The target is a DUF1508 domain-containing protein from Apibacter.

Target sequence: MIYPRNNKKFYFEIDKNEDNLFYFQLKDEEGNIYLERGAYTYKTNCKHGIKSVIRNSKNRERFIIKQASNKKWTCSLTAGNGRAIAFTPYFKTKFRIEKFVEDLPRKVHLAKFSDKTKRIPQWTINN

Starting minibinder sequence: DFSLSFFFYFFFRLPPDFLPEDPEERYKFMDKAFKKSLELVKSGKSPSSSSSSDEPFYDALQYLDGASAEELEILLRILRRKYRRYRRQQ

Computed backbone of the complex, before any changes:
Amino acid sequence: MIYPRNNKKFYFEIDKNEDNLFYFQLKDEEGNIYLERGAYTYKTNCKHGIKSVIRNSKNRERFIIKQASNKKWTCSLTAGNGRAIAFTPYFKTKFRIEKFVEDLPRKVHLAKFSDKTKRIPQWTINN
Amino acid sequence: DFSLSFFFYFFFRLPPDFLPEDPEERYKFMDKAFKKSLELVKSGKSPSSSSSSDEPFYDALQYLDGASAEELEILLRILRRKYRRYRRQQ
């Protein structure tokens, strides 16, 4: 028997906080967060940030794993100029963050888009 | 909303246990980190690299390295506004 492929859905979600700063999160259907970045003043910059993540995630060397002063592990995704463009959650061990990051390019490329800052009138839902 | 720890954890990407428990010390820590990061960005410099640092302040500077001067200025204004509101309600 061939093992079934994982059909879990991933998406980049745009939202804004109480201070009207936009942010994005790469999420699955269960709400688990894989990559995120705020705080953008304009939604267009947030969308450009997502495009930058998609472009740069193709390059394994742009994922920078580091240990924080509390001994937990995290990863940043960087652009070609070395600036951070997205961050992972924190993990207790280096092994866990390494395994988590190994599969990130696949999740990024499978991801769809969702913009939670738009009004949802009834006609938008039924289109 | 006065949950300074949740807001700054989410946008600064620091675990909450790095932050001082005292609200005054949390404010001073964050204000200092934003000001230093803004100074570095305006002068075209990066924070010192230290993968083994035990000091949360340098971790915060590393996390803020991706932010623009405009983003840092806005975050500073928000921080100071929220702190002023917190003080009035003590």
């Amino acid at each position: 028997m061939i093992y079934p492929r994982n059909n879990k859905k991933f998406y980049f979600e745009i939202d804004k906080n109480e201070d009207n700063l936009f942010y994005f999160q790469l999420k699955d259907e269960e709400g688990n967060i894989y990559l995120e970045r705020g705080a953008y003043t304009y939604k267009t910059n947030c969308k450009h940030g997502i495009k930058s993540v998609i472009r740069n995630s193709k390059n394994r060397e742009r994922f920078i794993i580091k240990q924080a002063s509390n001994k937990k592990w995290t990863c940043s995704l960087t652009a070609g100029n070395g600036r951070a463009i997205a961050f992972t959650p924190y993990f207790k061990t280096k092994f866990r963050i390494e395994k988590f990051v190994e599969d990130l390019p696949r999740k990024v490329h499978l991801a769809k888009f969702s913009d939670k800052t738009k009004r949802i009138p009834q006609w938008t839902i039924n289109n | 909303d006065f949950s300074l720890s949740f807001f700054f954890y989410f946008f600064f990407r620091l675990p909450p246990d790095f932050l001082p428990e005292d609200p005054e010390e949390r404010y001073k820590f964050m204000d200092k980190a934003f000001k230093k990061s803004l100074e570095l960005v305006k002068s075209g410099k990066s924070p010192s690299s230290s993968s083994s640092s035990d000091e949360p302040f340098y971790d915060a500077l590393q996390y803020l390295d991706g932010a623009s001067a405009e983003e840092l200025e806005i975050l500073l204004r928000i921080l100071r506004r929220k702190y002023r509101r917190y003080r009035r309600q003590q």

None of these binders has been made or assayed, so every structure and effect on binding is a prediction.

## Trial 1: positions 10, 13, 59 and 82

What does F10Y/R13E/D59H/K82N do to the starting binder?

Predicted binding is far weaker, and the set is dropped. Originally, binder F10 rests against target Y23, binder D59 hydrogen-bonds to target S69, and binder R13 and K82 form salt bridges with target E36 and E18/D19, respectively. The variant cannot be placed reliably on the target. Losing so much polar pairing is a plausible cause, but no single substitution can be blamed.

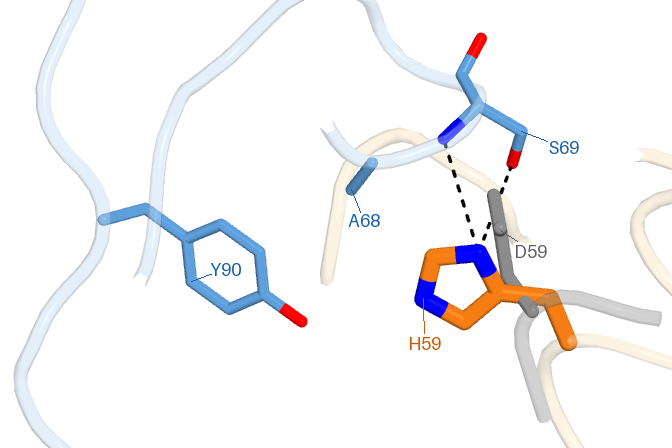
D59H near target A68, S69 and Y90, with the old side chain gray, the new one orange and target residues blue. These views use one predicted model apiece and draw its polar contacts as dashes; the discussion ignores those that don't recur across predictions.

## Trial 2: position 13

How does R13G, in the loop after the binder's first helix, fare?

It comes out behind in the prediction and is discarded. Arginine lies along target E36 and pairs with its charge, whereas glycine makes no lasting contact. The cost may reflect that loss, a floppier loop, or both.

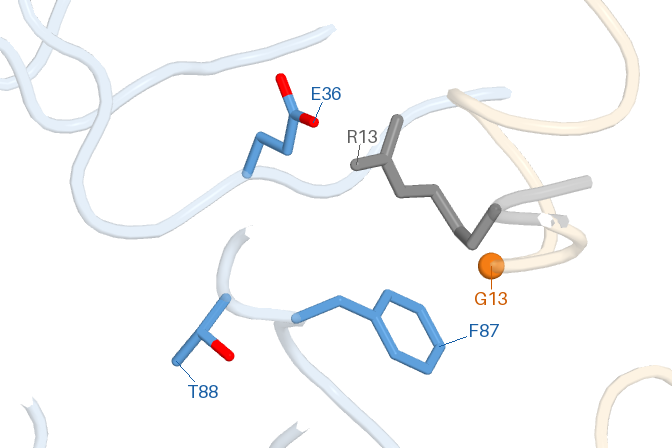
R13G with target E36, F87 and T88.

## Trial 3: position 71

What follows from E71Q in binder helix 4?

Predicted binding hardly changes, so E71 stays. The salt bridge to target R37 gives way to a hydrogen bond with the backbone of target A39, and binder G66 loses its backbone hydrogen bonds to target R37 and R83. A charge at this position appears dispensable.

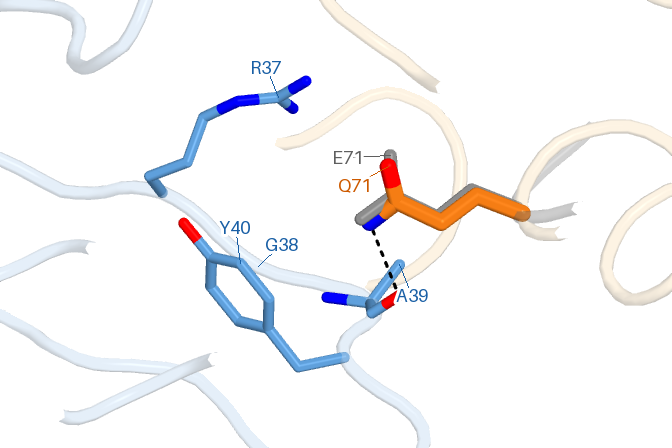
E71Q with target R37, G38, A39 and Y40.

## Trial 4: position 74

What happens with I74V, which shortens a side chain in binder helix 4?

The modelled interface improves, making this the best design so far. Both side chains sit against target T41, but the binder settles differently and its G66 loses the hydrogen bond to target R83. Valine may allow a better fit, though the contacts do not explain the gain.

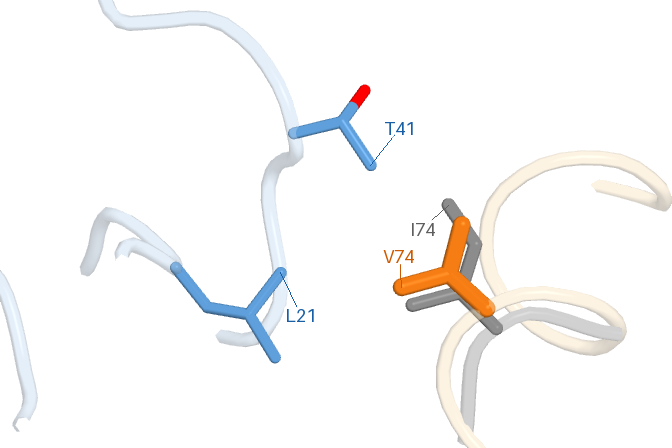
I74V with target L21 and T41.

## Trial 5: positions 58 and 59

How does Y58K/D59N, in binder helix 3, compare with the best design so far?

It underperforms badly in silico and is rejected. Binder D59 lies against target A68 and hydrogen-bonds to target S69, including its backbone. Asparagine bonds to target K66 instead, and the binder moves. Neither residue at binder position 58 holds a contact, so losing the aspartate is the likelier cause, although it is not tested alone here.

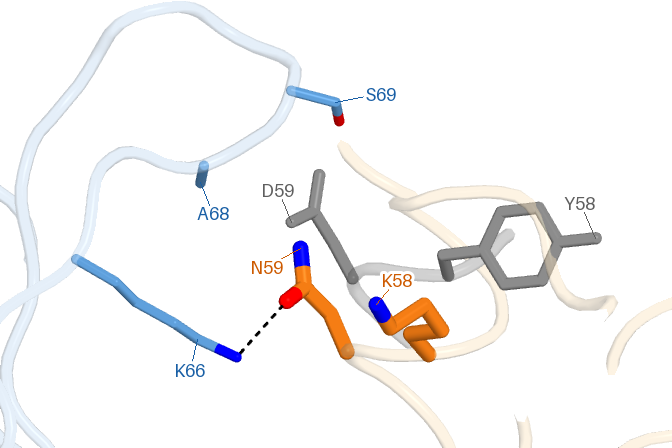
D59N and Y58K with target K66, A68 and S69.

## Trial 6: positions 15, 29, 55 and 63

What is the effect of P15F/F29Y/E55D/Y63Q?

This variant is expected to be a much weaker binder and is set aside. Binder P15 and Y63 lean on target Y90 and F87, respectively; F15 loses contact, and Q63 only grazes target R83 and A84. Binder position 29 stays off the interface, and position 55 loses a faint touch on target S69.

The binder repositions, gaining contacts through helix 1 while its F18 leaves target A68, N70 and Y90. Losing cover over the target's aromatic patch probably contributes.

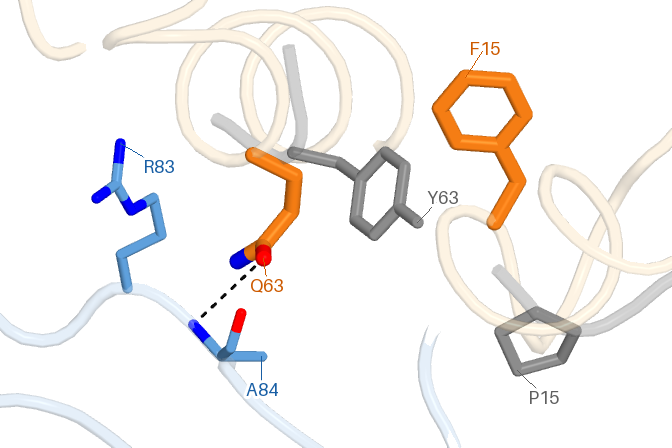
Y63Q and P15F with target R83 and A84, the old binder laid onto the new pose.

## Trial 7: positions 10, 13, 15 and 59

Where does F10Q/R13K/P15T/D59T leave the design?

It falls far behind in the prediction and is not kept. Binder K13 preserves the salt bridge to target E36 and adds a backbone hydrogen bond to target Y90. As the binder shifts, its position 10 trades target L21 and A39 for Y23, T15 only skims proline's partner, target Y90, and T59 lets go of target A68 and S69. Preserving the E36 pairing evidently cannot offset the rest.

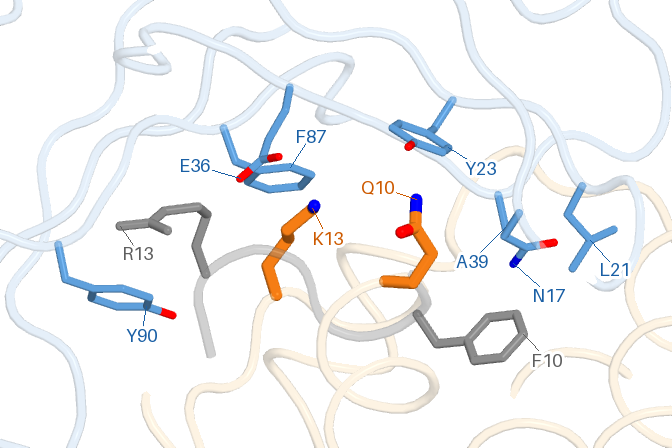
R13K and F10Q with target N17, L21, Y23, E36, A39, F87 and Y90.

## Trial 8: positions 71 and 81

What comes of E71H/R81K in binder helix 4?

Predicted binding is weaker, so neither is adopted. Binder H71 gives up the salt bridge to target R37 and merely brushes target A39, Y40 and T41. Binder K81, still positive but shorter than arginine, loses the bridge to target D19. Since E71Q is tolerated, the cost may come from histidine's shape or from R81K.

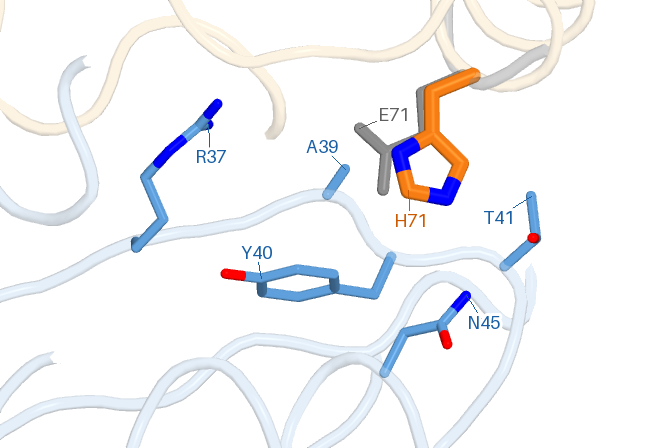
E71H with target R37, A39, Y40, T41 and N45.

## Trial 9: positions 11, 21, 62 and 67

How does the binder respond to F11Q/E21K/Q62W/A67L?

It outperforms the best design so far in silico, and all four substitutions carry forward. Binder Q62 hardly reaches target K66 and F87, but tryptophan spreads across target K66, T74, C75, S76 and F87. Binder position 67 remains at the fringe near target R37, and positions 11 and 21 have no stable partner before or after.

The broad indole ring is the likeliest source of the gain, though it is not isolated. The gain comes even as binder R13 leaves target E36 and approaches the like-charged target R37.

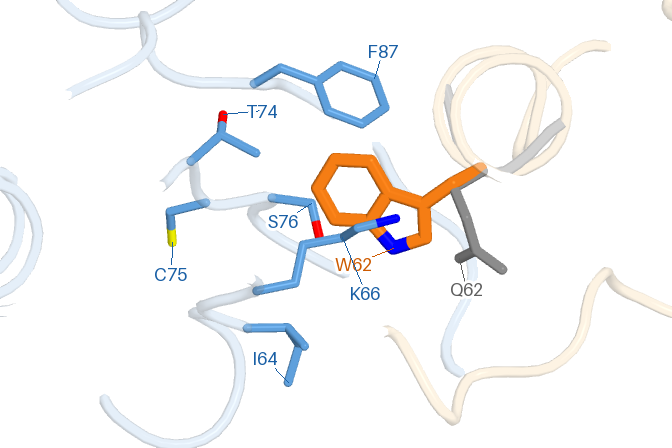
Q62W with target I64, K66, T74, C75, S76 and F87.

## Trial 10: position 12

What does F12V in binder helix 1 change?

The prediction is about level, and F12 is retained. Valine loses the ring's contact with target G38, while binder R13 recovers its salt bridge to target E36. These effects may cancel, or both may be minor.

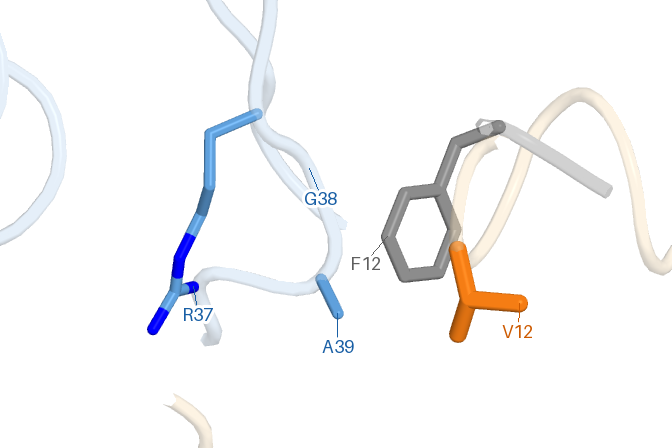
F12V with target R37, G38 and A39.

## Trial 11: position 67

Does L67I, in the loop before binder helix 4, make a difference?

The modelled interface is about as good as before, so L67 remains. Both isomers lightly touch target R37, G38 and A39, with isoleucine also grazing target R83. Binder E71 gains contact with target A39, while binder W62 loses target C75. Branching seems to matter little at this edge.

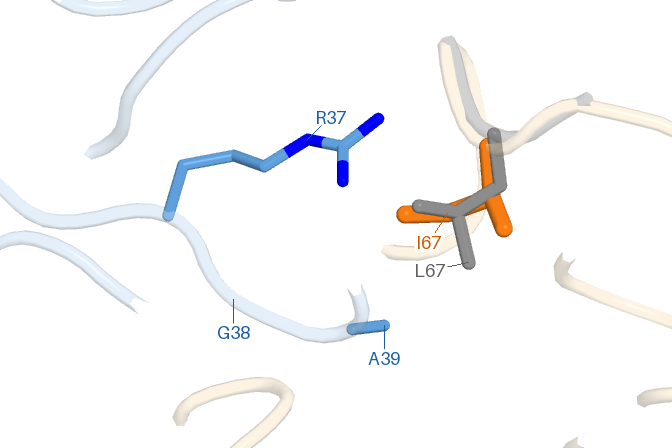
L67I with target R37, G38 and A39.

## Trial 12: positions 10 and 63

What is the result of F10V/Y63R?

The variant is expected to be a stronger binder and becomes the best design so far. Binder R63 keeps tyrosine's contact with target F87 and Y90, but exchanges hydrogen bonds to target T74 and Y90 for one to the backbone of target T88. Binder R13 also returns to target E36.

Arginine can lie along aromatic rings while its tip donates hydrogen bonds, which may suit this patch. Binder position 10 has no consistent contact either way, but F10V could still contribute.

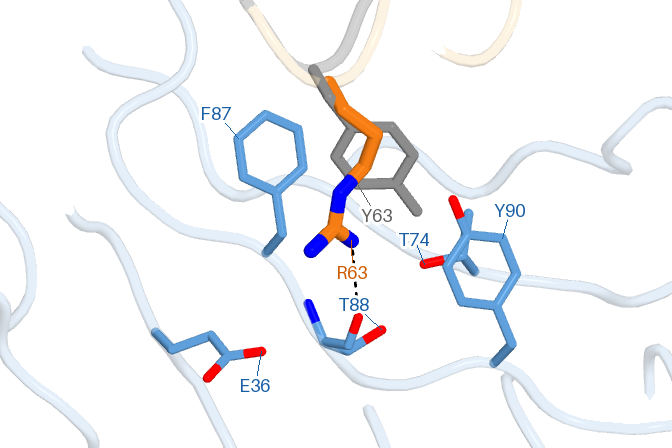
Y63R with target E36, T74, F87, T88 and Y90.

## Trial 13: positions 41, 59, 71 and 78

How does V41M/D59L/E71D/I78M affect the complex?

The modelled interface deteriorates sharply, and the set is abandoned. Binder D59 by now has a salt bridge to target K66 as well as its hydrogen bonds to target S69; leucine can make neither. Binder D71 turns from target R37 to T41, binder M78 keeps isoleucine's contacts with target D19 and L21, and binder M41 loses a slight touch on target R83.

The binder moves, gaining contacts near target R83 and A84 while its D17 and F18 release target N70. Losing D59 is again a likely contributor.

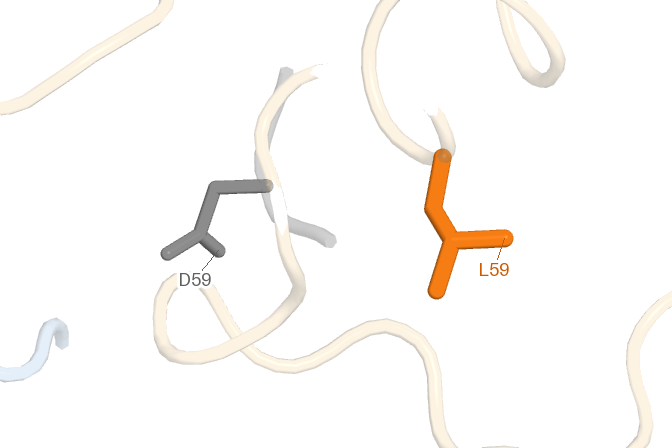
D59L, with the old binder laid onto the new pose and no target residue close enough to draw.

## Trial 14: position 59

What does D59Y do by itself?

Predicted binding is weaker, and D59 stays. Tyrosine contacts target K66, A68, T74 and Y90 and hydrogen-bonds to the last, but forfeits the K66 salt bridge and S69 hydrogen bonds. Binder R63 also loses its bond to target T88, and binder F18 leaves target Y90. This substitution alone suggests that broader contact cannot replace a small, well-paired carboxylate here.

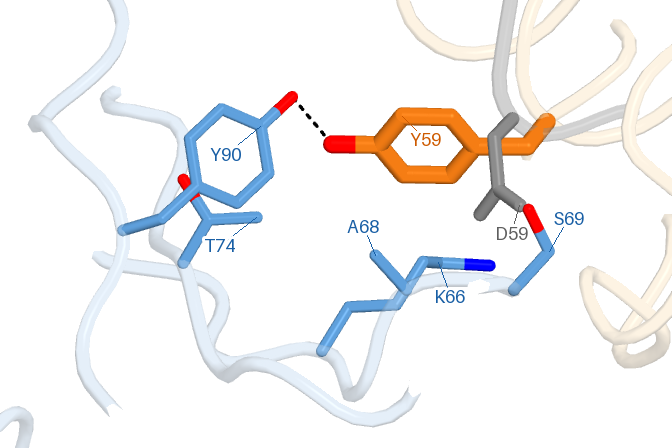
D59Y with target K66, A68, S69, T74 and Y90.

## Trial 15: positions 17 and 58

How does D17E/Y58L compare?

It draws roughly even in silico and is not taken up. Binder E17 keeps aspartate's hydrogen bond to target N70 and lies more fully against it, while binder L58 loses tyrosine's marginal contact with target K66. Either acid seems able to serve at binder position 17.

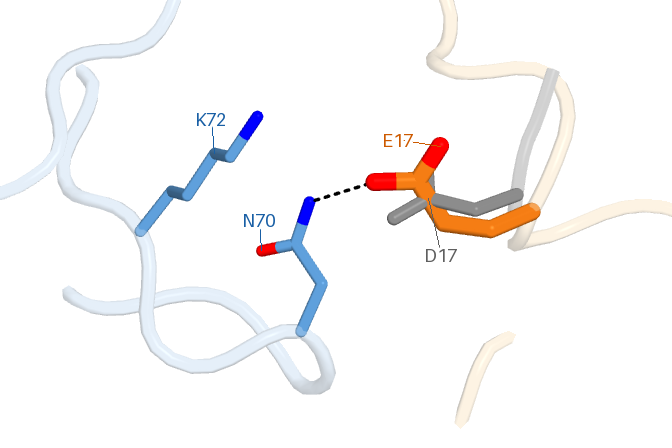
D17E with target N70 and K72.

## Trial 16: positions 11 and 63

What happens when Q11F/R63W adds two aromatic side chains?

The design comes out behind in the prediction, and both are dropped. Binder F11 turns glutamine's glancing contacts into firmer ones with target N17, Y23 and G38. Binder W63 still covers target F87 and Y90, but hydrogen-bonds to Y90 instead of the T88 backbone. Binder D17 and D65 lose contact with target N70 and R83, respectively. The added bulk may disturb the fit, though either substitution could be responsible.

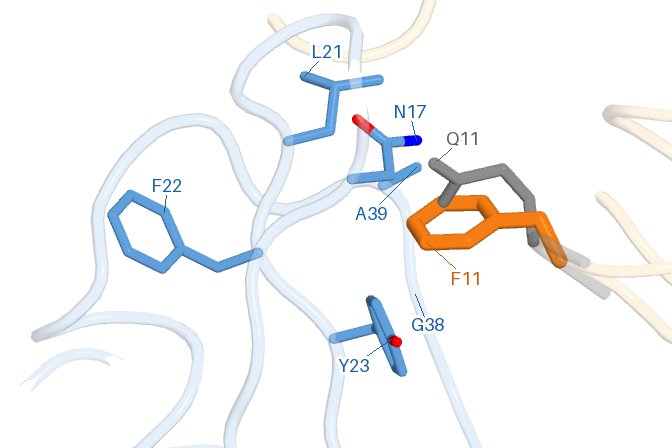
Q11F with target N17, L21, F22, Y23, G38 and A39.

## Trial 17: position 54

What is the outcome of D54N, in the loop before binder helix 3?

Predicted binding is essentially unchanged, and D54 is kept. Aspartate only skirts target S69 and K71, and asparagine only S69; binder D65 also slips off target R83. This peripheral charge appears to contribute little.

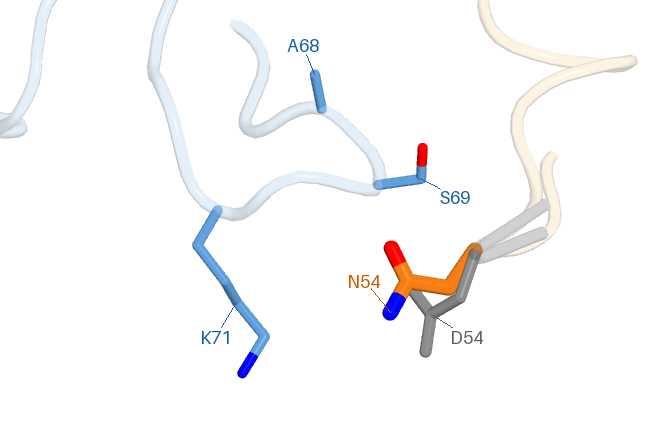
D54N with target A68, S69 and K71.

## The overall design and the target's preferences

The best design overall comes from trial 12 and carries F10V/F11Q/E21K/Q62W/Y63R/A67L/I74V. It is predicted to bind far more strongly than the start, with a confidently modelled interface.

Final sequence: DFSLSFFFYVQFRLPPDFLPKDPEERYKFMDKAFKKSLELVKSGKSPSSSSSSDEPFYDALWRLDGLSAEELEVLLRILRRKYRRYRRQQ

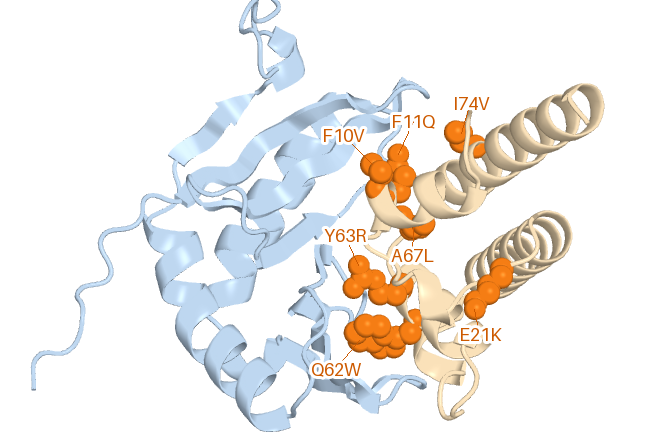
The final complex, with the target pale blue, the binder pale orange and side chains that differ from the start as orange spheres.

The predictions favor an interface centered on binder helix 3: aspartate at 59 for target K66 and S69, a broad aromatic at 62 over target T74, C75, S76 and F87, and arginine at 63 along target F87 and Y90, reaching the T88 backbone. The evidence for positions 62 and 63 comes from combined substitutions.

Around this center, the favored binder keeps R13 by target E36, P15 and F18 on target Y90, and an acid at 17 for target N70. Its helix 4 offers valine rather than isoleucine at 74 for target T41, hydrophobic I78 for target L21, and positive K82 for target E18 and D19. Conservative changes at binder positions 54 and 67 are tolerated, as is glutamine at 71.

The predictions argue against glycine at binder position 13, against adding bulk at the expense of polar pairing, and above all against replacing binder D59, since every variant lacking it comes out behind.